# Designing a minibinder for a Streptomyces iron-containing redox enzyme family protein

The target is an iron-containing redox enzyme family protein from Streptomyces, or possibly one domain of it.

Target sequence: MSDNSVTLDEIRNSYTDHPGYQHWFWEWFAQADLDEDLIKQFALMYYQHVLRFRLYIAGALTVAPSEKLQVALSEILADEYGVHLAAHPPADSHPEMFRKFMLSAGLTEADWSDGTPIPGVQYFFDSHFAMFRGELVSESLGAVAFGMETTTPYRHAKVLEGLAKYEKKSGVSLDVAFFSSHVQIDEHHSSILYDTAMPVFTSDPKGVMRGARYSFDAREVFLDDLGARLGATR

Starting binder sequence: MSEEERKERQVKRLKEQLKELDEMSRKLDKEEEEVKKEIEESAGDDSDDFARLLFIDLRLFLVQFRKERLKERKDIIERRIEYLEE

Predicted complex (target, then binder):
């Protein structure tokens, strides 16, 4: 029997050095001499991940063991779809915000209507949904609560840095609201999510940390693939 | 880090996952054998109640369901390793 209890700090310490957590691609993006073609290629490939994000939250919802946790996850989904009950008028969904970014970069609907994902996005999807289908509550919550939700601040800061340099160089004005706002779980929703999921975290901490690690492994696969296709080097 | 070094790192991590999933599969194999033994022993016991026998049969179904889900996970990872090693 393990005498160790899981805390949020123990879980966080298990992945802060993982290459998928603050992946090298984002620093490359911030420093790269971006041009129109690179931004378009990035956007088209990344959009396939953006489209799937809401499904990962839904997947976690299907395995959530308590009503309070189900409510917390449902509120995150509402935010993702721009249908939060307090919104007057309804907000853009997160994919709508990303499409506005793509339009501002010179893409059109015809450019993104072929939804074929790159292999790294497909693996990310397949690996997460295998956890959800397996009724692996602790792994599934570890993957979503830590593997996905903790990466946004670093990623968005680096993307905004790179795009700002492009805007200055090119004179193009991009719609960057997707990156400048909280388009994934925000601090309020994270606090409620962690509080309602804590019984799972304490009952199976190894499973939670394993799920987080598997999610970061999949993110490493995804972002290495994305970077290679853009010609990125570390 | 070169593309080849990144692929090798990914393969290493994916093989570590397979090792962990194999361990989970072995635990389920043991549970399946235990449930099958309970079913065999119950077939020879005239005093068994119906609800207990039904519960044991449900346990067998659930173990087998979980084994199939683990097989699917391993298949996904193995295909990715093959792709990376091409």
């Amino acid at each position: 029997m393990s005498d160790n209890s899981v805390t949020l700090d123990e879980i966080r310490n298990s992945y802060t050095d993982h290459p998928g957590y603050q992946h090298w691609f984002w620093e490359w993006f911030a420093q790269a001499d971006l041009d129109e073609d690179l931004i378009k290629q990035f956007a088209l490939m990344y959009y396939q991940h953006v489209l799937r994000f809401r499904l990962y939250i839904a997947g976690a919802l299907t395995v959530a063991p308590s009503e309070k946790l189900q409510v917390a996850l449902s509120e995150i989904l509402a935010d993702e779809y721009g249908v939060h009950l307090a919104a007057h008028p309804p907000a853009d969904s997160h994919p709508e915000m990303f499409r506005k970014f793509m339009l501002s970069a010179g893409l059109t609907e015809a450019d993104w209507s072929d939804g074929t994902p790159i292999p790294g996005v497909q693996y990310f999807f397949d690996s997460h949904f295998a956890m959800f289908r397996g009724e692996l509550v602790s792994e599934s919550l570890g993957a979503v609560a830590f593997g996905m939700e903790t990466t946004t601040p670093y990623r968005h800061a680096k993307v905004l840095e790179g795009l700002a340099k492009y805007e200055k160089k090119s004179g193009v004005s991009l719609d960057v609201a997707f990156f400048s706002s909280h388009v994934q779980i925000d601090e309020h929703h994270s606090s409620i999510l962690y509080d309602t999921a804590m019984p799972v975290f304490t009952s199976d901490p190894k499973g939670v940390m394993r799920g987080a690690r598997y999610s970061f492994d999949a993110r490493e696969v995804f972002l290495d693939d994305l970077g290679a296709r853009l010609g990125a080097t570390r | 880090m070169s593309e080849e070094e990144r692929k090798e790192r990914q393969v290493k991590r994916l093989k570590e996952q397979l090792k962990e999933l194999d361990e989970m599969s072995r635990k389920l194999d043991k549970e399946e054998e235990e449930v099958k033994k309970e079913i065999e022993e119950s077939a020879g016991d005239d005093s068994d109640d119906f609800a207990r026998l039904l519960f044991i049969d449900l346990r067998l179904f659930l173990v087998q369901f979980r084994k199939e889900r683990l097989k699917e996970r391993k298949d996904i990872i193995e295909r990715r390793i093959e792709y990376l090693e091409e």

All structures and binding effects here are computed rather than measured, so they may be mistaken.

## Near target E135 and R210

In the binder's helix 2, R66 grazes target E135 and L70 makes no lasting contact with the target. What happens with R66N and L70I together?

Prediction: The pair is predicted to be beneficial, and this variant becomes the best design so far. N66 packs against E135 and hydrogen bonds to it, while I70 stays out of contact. The short amide may suit E135 better, though neither mutation is tested alone.

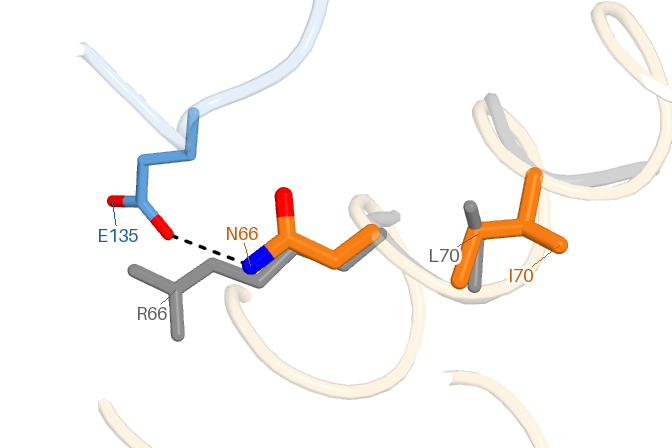
R66N and L70I near target E135, with old side chains in gray, new ones in orange and target residues in blue. These views use one predicted model apiece and draw its polar contacts as dashes; the text counts only contacts that most of the models share.

Binder M24, in helix 1, rests against target R210. How does M24L compare with the best design so far?

Prediction: It is inferior by the score and is dropped. L24 only brushes target E139 and R210. Branched leucine probably lacks the reach and flexibility that let methionine lie along the arginine.

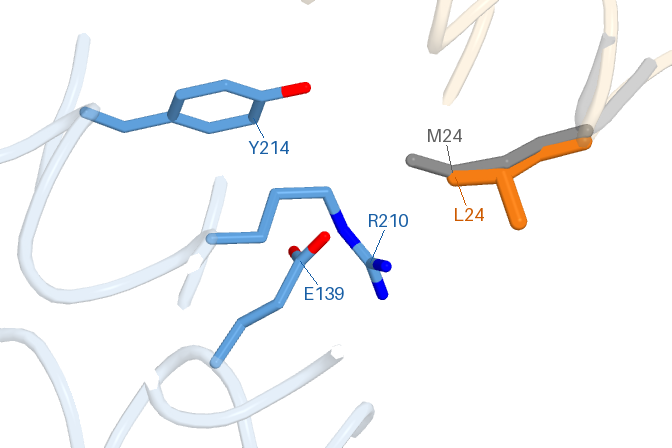
M24L beside target E139, R210 and Y214.

## Polar and aromatic contacts along both helices

In helix 1, binder R13 packs against target P19 and D217 and forms a salt bridge with E220. Binder Q17 lies against target Y214 and hydrogen bonds to D217. What do R13T and Q17M do?

Prediction: They are predicted to diminish binding sharply and are discarded. The variant cannot be placed reliably on the target. Methionine cannot replace the amide's hydrogen bond, which may matter, but this pair does not separate the two effects.

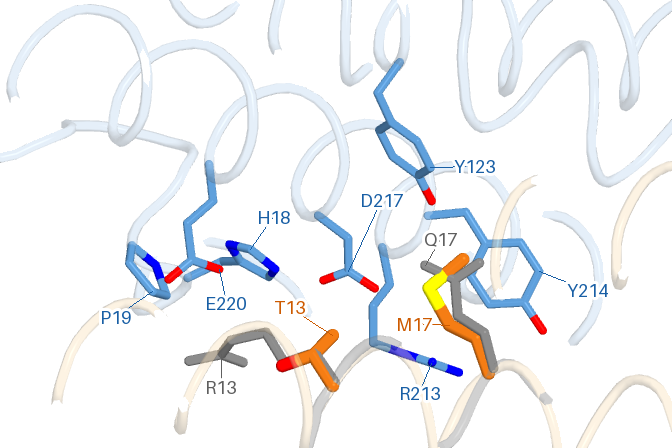
R13T and Q17M laid onto the earlier design's pose, with target P19, Y214, D217 and E220.

Binder R13 has those same contacts, while R69 in helix 2 touches target R133 and G134, close to R133's like charge. How does R13H with R69Y fare?

Prediction: The combination is predicted to be strongly deleterious and is not kept. Its binding position is uncertain. Rigid rings may fit poorly where flexible arginines lay, though either mutation could be responsible.

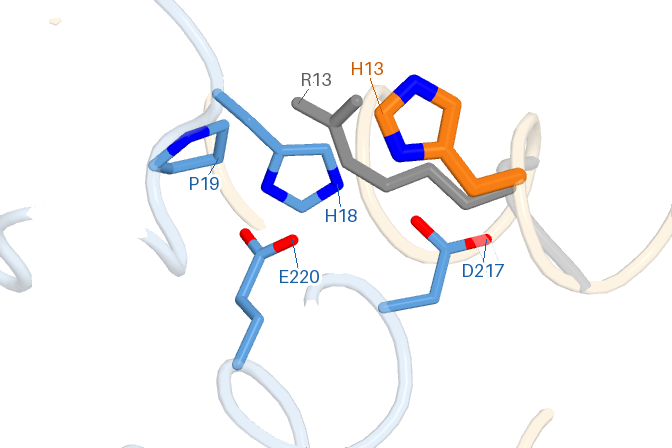
R13H among target H18, P19, D217 and E220.

Binder E20, in helix 1, forms a salt bridge with target R213 and both packs against and hydrogen bonds to Y214. Binder I76, in helix 2, sits against target Y123 and D126. What follows from E20K and I76R?

Prediction: This variant is far inferior by the score and is set aside. No dependable arrangement of the complex emerges. Lysine would face R213 with a like charge, and arginine would put charge into a packing site, so both are plausible causes.

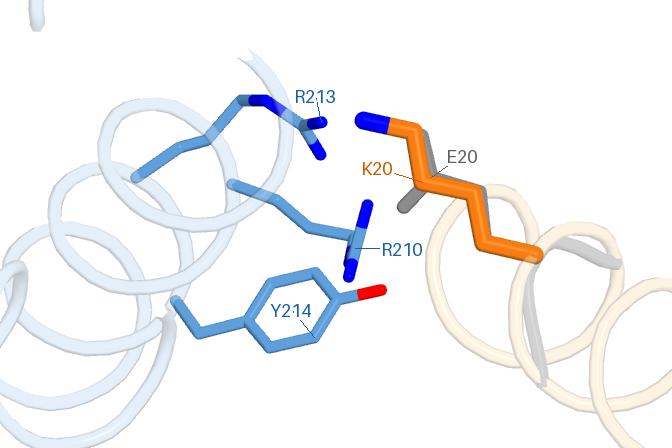
E20K laid onto the earlier design's pose, near target R210, R213 and Y214.

Near the end of helix 2, binder Y83 packs against target P119. What is the effect of Y83L?

Prediction: Y83L is predicted to diminish binding greatly, so tyrosine stays. Leucine holds no consistent contact with the target. Aromatic rings stack well on proline, and the smaller side chain probably cannot supply that surface.

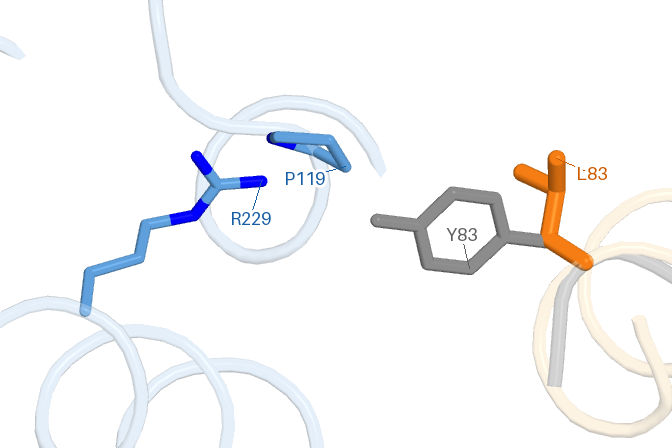
Y83L near target P119 and R229.

Binder M24 leans on target R210, and binder I76 on target Y123 and D126. What about M24H with I76Q?

Prediction: A strongly deleterious effect is predicted, and both are abandoned. The model leaves the binder's placement unresolved. Each mutation makes a nonpolar packing residue more polar, a possible cost that cannot be assigned to either one.

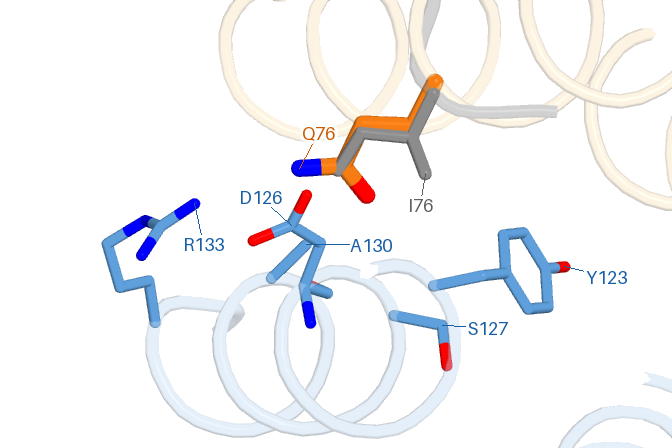
I76Q laid onto the earlier design's pose, with target Y123, D126 and their neighbors.

Binder Q17 contacts target Y214 and hydrogen bonds to D217, while binder N66 packs against and hydrogen bonds to target E135. How do Q17K and N66E perform?

Prediction: By the score they are much inferior, and neither is retained. There is no trustworthy pose to inspect. E66 might repel E135, and lysine may not reproduce glutamine's bonding geometry even with an acidic partner nearby.

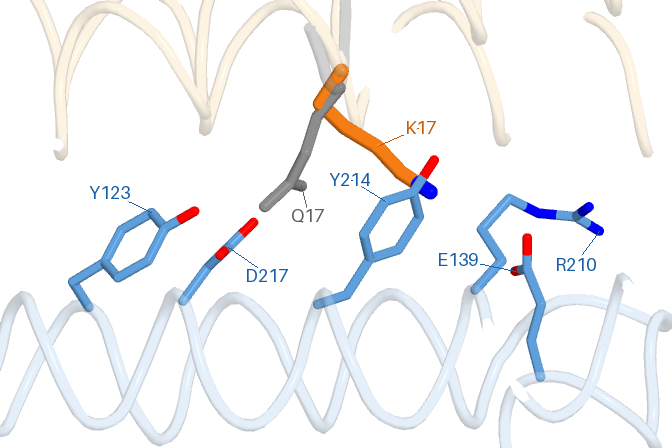
Q17K laid onto the earlier design's pose, near target Y123, Y214 and D217.

## Around target Y123, Y214 and E220

Binder R80, in helix 2, packs against target Y123 and V221. What does R80M do?

Prediction: R80M is predicted to boost binding and joins R66N and L70I in the best design so far. Methionine keeps both contacts. Elsewhere, binder Q10 gains packing on target D224, and binder R69 loses touch with target G134. This hydrophobic patch probably favors a long side chain that carries no charge.

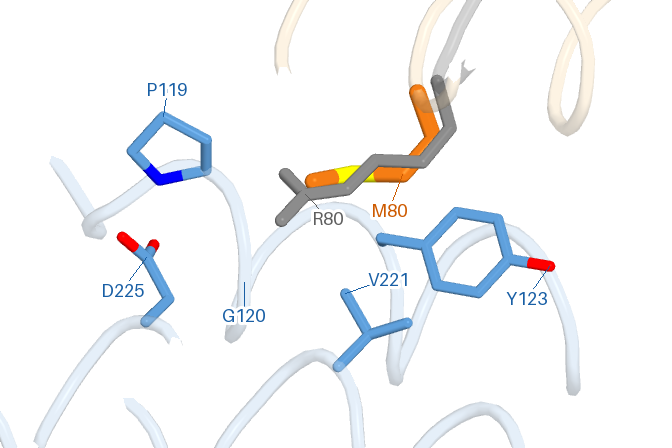
R80M among target P119, Y123, V221 and D225.

Binder M1, in the N-terminal loop, has no persistent target contact, while binder E20 pairs with target R213 and bonds to Y214. What is expected of M1S with E20I?

Prediction: The variant is predicted to be highly deleterious and is rejected. S1 also lacks contacts, and I20 merely skims target R210 and Y214. Binder R9 loses its packing on target P19 and its salt bridge with E220. The missing E20 carboxylate is the likelier cause, although it is not isolated.

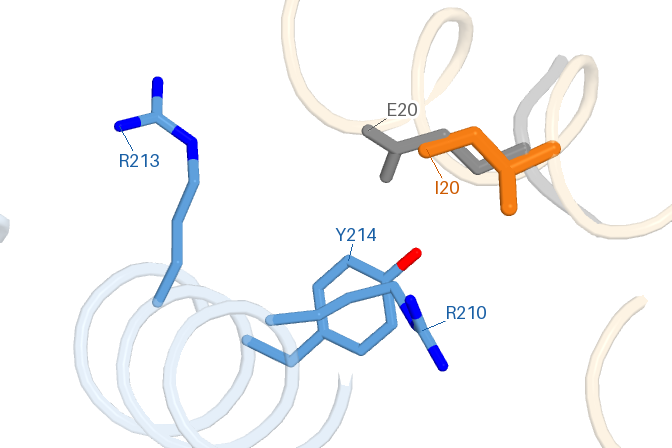
E20I beside target R210, R213 and Y214.

Binder R73, in helix 2, packs against target A130 and forms a salt bridge with E139. How does R73P fare?

Prediction: It is predicted to diminish binding severely, and R73 remains. The binder has no well-defined position on the target. Proline cannot make the salt bridge and probably distorts the helix too.

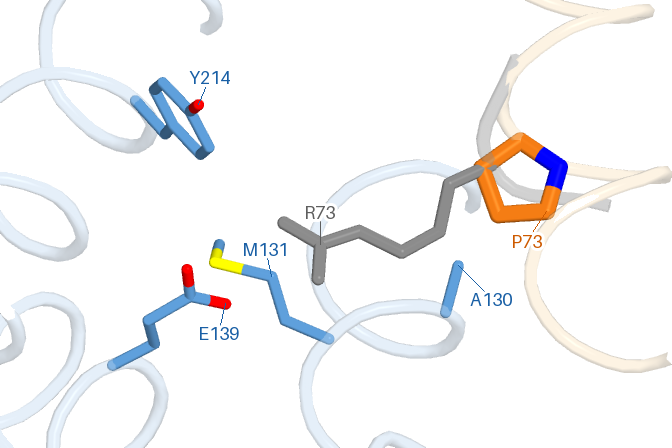
R73P laid onto the earlier design's pose, near target A130, M131, E139 and Y214.

Binder R13 touches target P19 and D217 and pairs with E220. What does R13T do alone?

Prediction: R13T is predicted to be roughly neutral and is not adopted. Threonine keeps only the D217 packing, while binder N66 picks up a hydrogen bond to target E135 and binder Y83 packs on target D225. R13's salt bridge thus appears dispensable here. That casts suspicion on Q17M in the earlier pair, although the background differed.

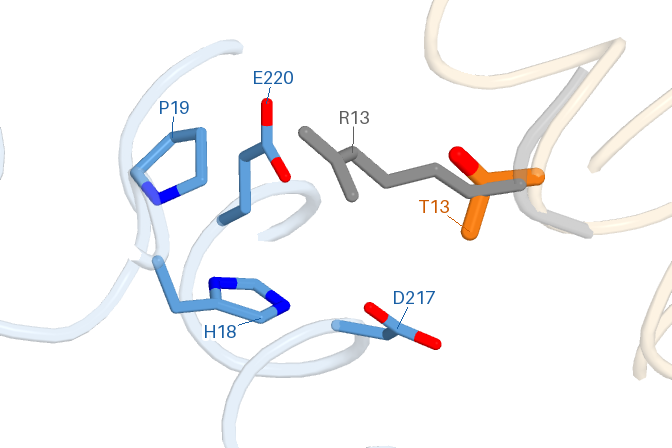
R13T among target H18, P19, D217 and E220.

Binder Q17 packs on target Y214 and bonds to D217, and binder R69 lies against target R133. What results from Q17K with R69L?

Prediction: The result is far inferior by the score, and the pair is left behind. The complex cannot be modelled with confidence. Every variant replacing Q17 has fared badly, suggesting its amide matters, but each carries a second mutation.

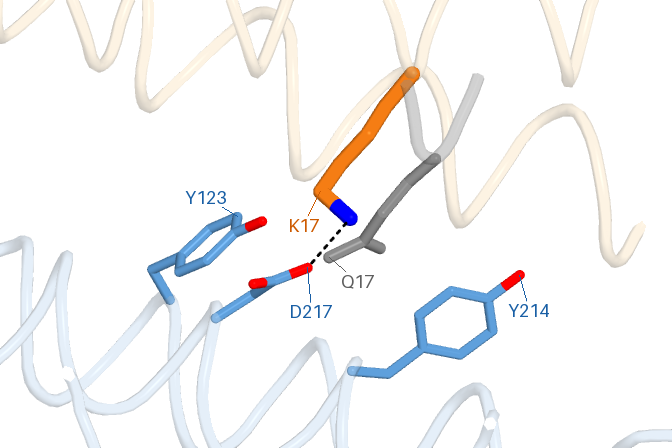
Q17K near target Y123, Y214 and D217.

Binder R69 rests on target R133, while binder R73 contacts target A130 and pairs with E139. What do R69Y and R73F bring?

Prediction: They are predicted to be very deleterious and are not carried forward. No reliable binding mode is found. Phenylalanine cannot pair with E139, and the two rings might crowd the surface, but their separate effects are unknown.

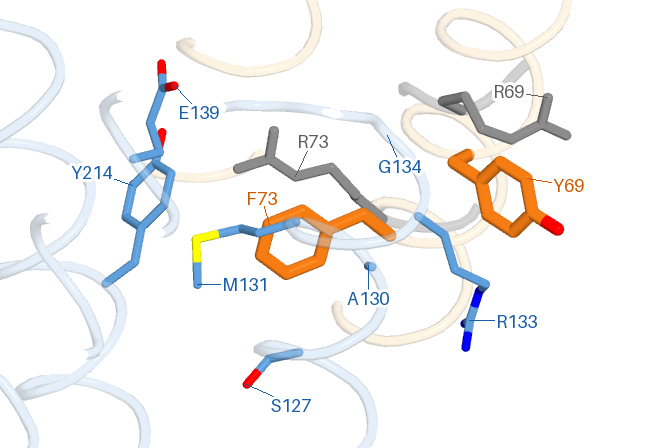
R69Y and R73F near target A130, R133, G134 and E139.

## From target W24 across to E139

Early in helix 1, binder E3 touches target A228. Binder Q10 packs against target E220, V221 and D224 and hydrogen bonds to D224. How do E3H and Q10N compare with the best design so far?

Prediction: The variant is superior by the score, and both mutations are carried forward. H3 packs against target W24 and A228 and hydrogen bonds to the backbone of A232. N10 keeps the D224 hydrogen bond and the packing on E220 and V221, while binder R6 gains packing on D224. Histidine's added contacts could explain the gain, but the shorter amide may contribute.

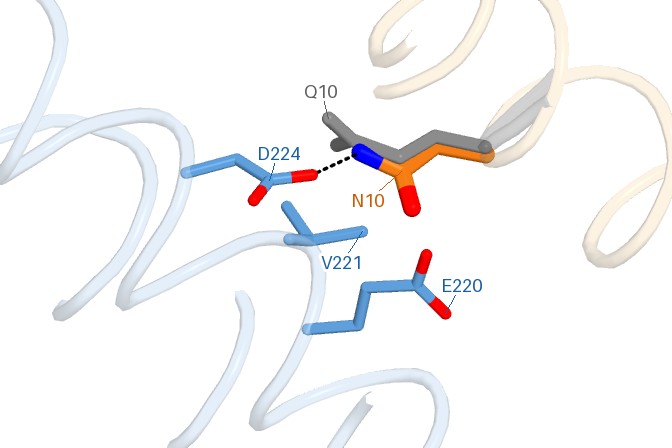
Q10N beside target E220, V221 and D224.

Binder R73 lies on target A130 and forms its salt bridge with E139. What is the effect of R73M?

Prediction: A large drop in binding is predicted, so arginine is kept. M73 packs against target A130, L136 and Y214 but cannot pair with E139. Binder R69 regains contact with target G134, while binder N66 loses its packing on E135 and binder Y83 loses a hydrogen bond to D225. Unlike position 80, this site seems to need the charge, and extra packing does not compensate.

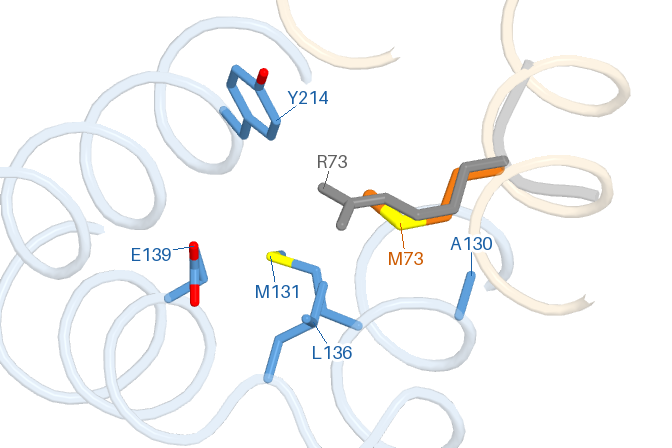
R73M among target A130, L136, E139 and Y214.

Binder M24 packs on target R210, and binder R69 sits against the like-charged target R133. What happens with M24L and R69A?

Prediction: The pair is predicted to be deleterious and is dropped. L24 only grazes target L136, and A69 scarcely reaches target G134. Since M24L was unfavorable alone, it may account for the loss; removing the like charge does not rescue it.

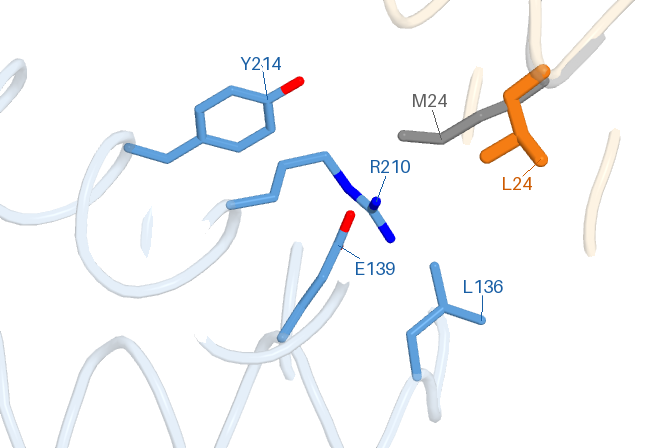
M24L near target L136, E139, R210 and Y214.

## The whole interface

The best design overall carries E3H, Q10N, R66N, L70I and R80M. It is far superior to the start by the score, and its interface is predicted with confidence.

Final binder sequence: MSHEERKERNVKRLKEQLKELDEMSRKLDKEEEEVKKEIEESAGDDSDDFARLLFIDLRLFLVQFNKERIKERKDIIERMIEYLEE

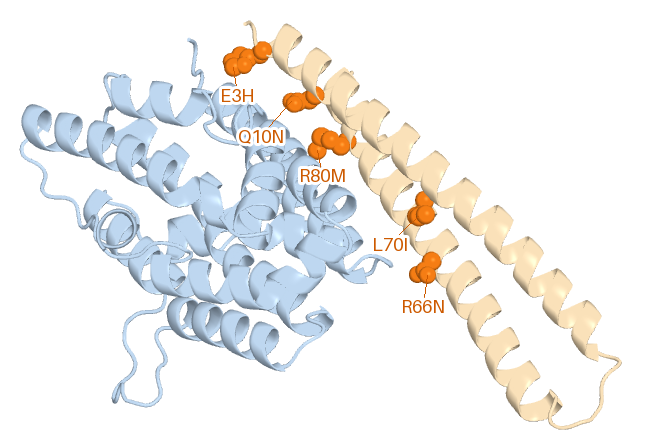
The final complex, with the target in pale blue, the binder in pale orange and side chains that differ from the start as orange spheres.

## What this target wants

The clearest predicted preferences come from single mutations. Binder position 73 favors arginine, paired with target E139. Position 80 favors uncharged methionine against target P119, Y123 and V221. Position 83 favors tyrosine, which packs on P119 and in the final design hydrogen bonds to target D225 and R229. Position 24 prefers methionine to leucine beside target R210, while position 13 tolerates threonine.

With less certainty, paired mutations support keeping binder E20 opposite target R213 and Y214, the Q17 amide at target D217, and nonpolar I76 against target Y123. The predictions also favor H3 by target W24 together with N10 at target D224, and N66 by target E135 together with I70.

They argue against proline in helix 2 at position 73, leucine at 24 or 83, and trading the charge of E20 or R73 for nonpolar bulk.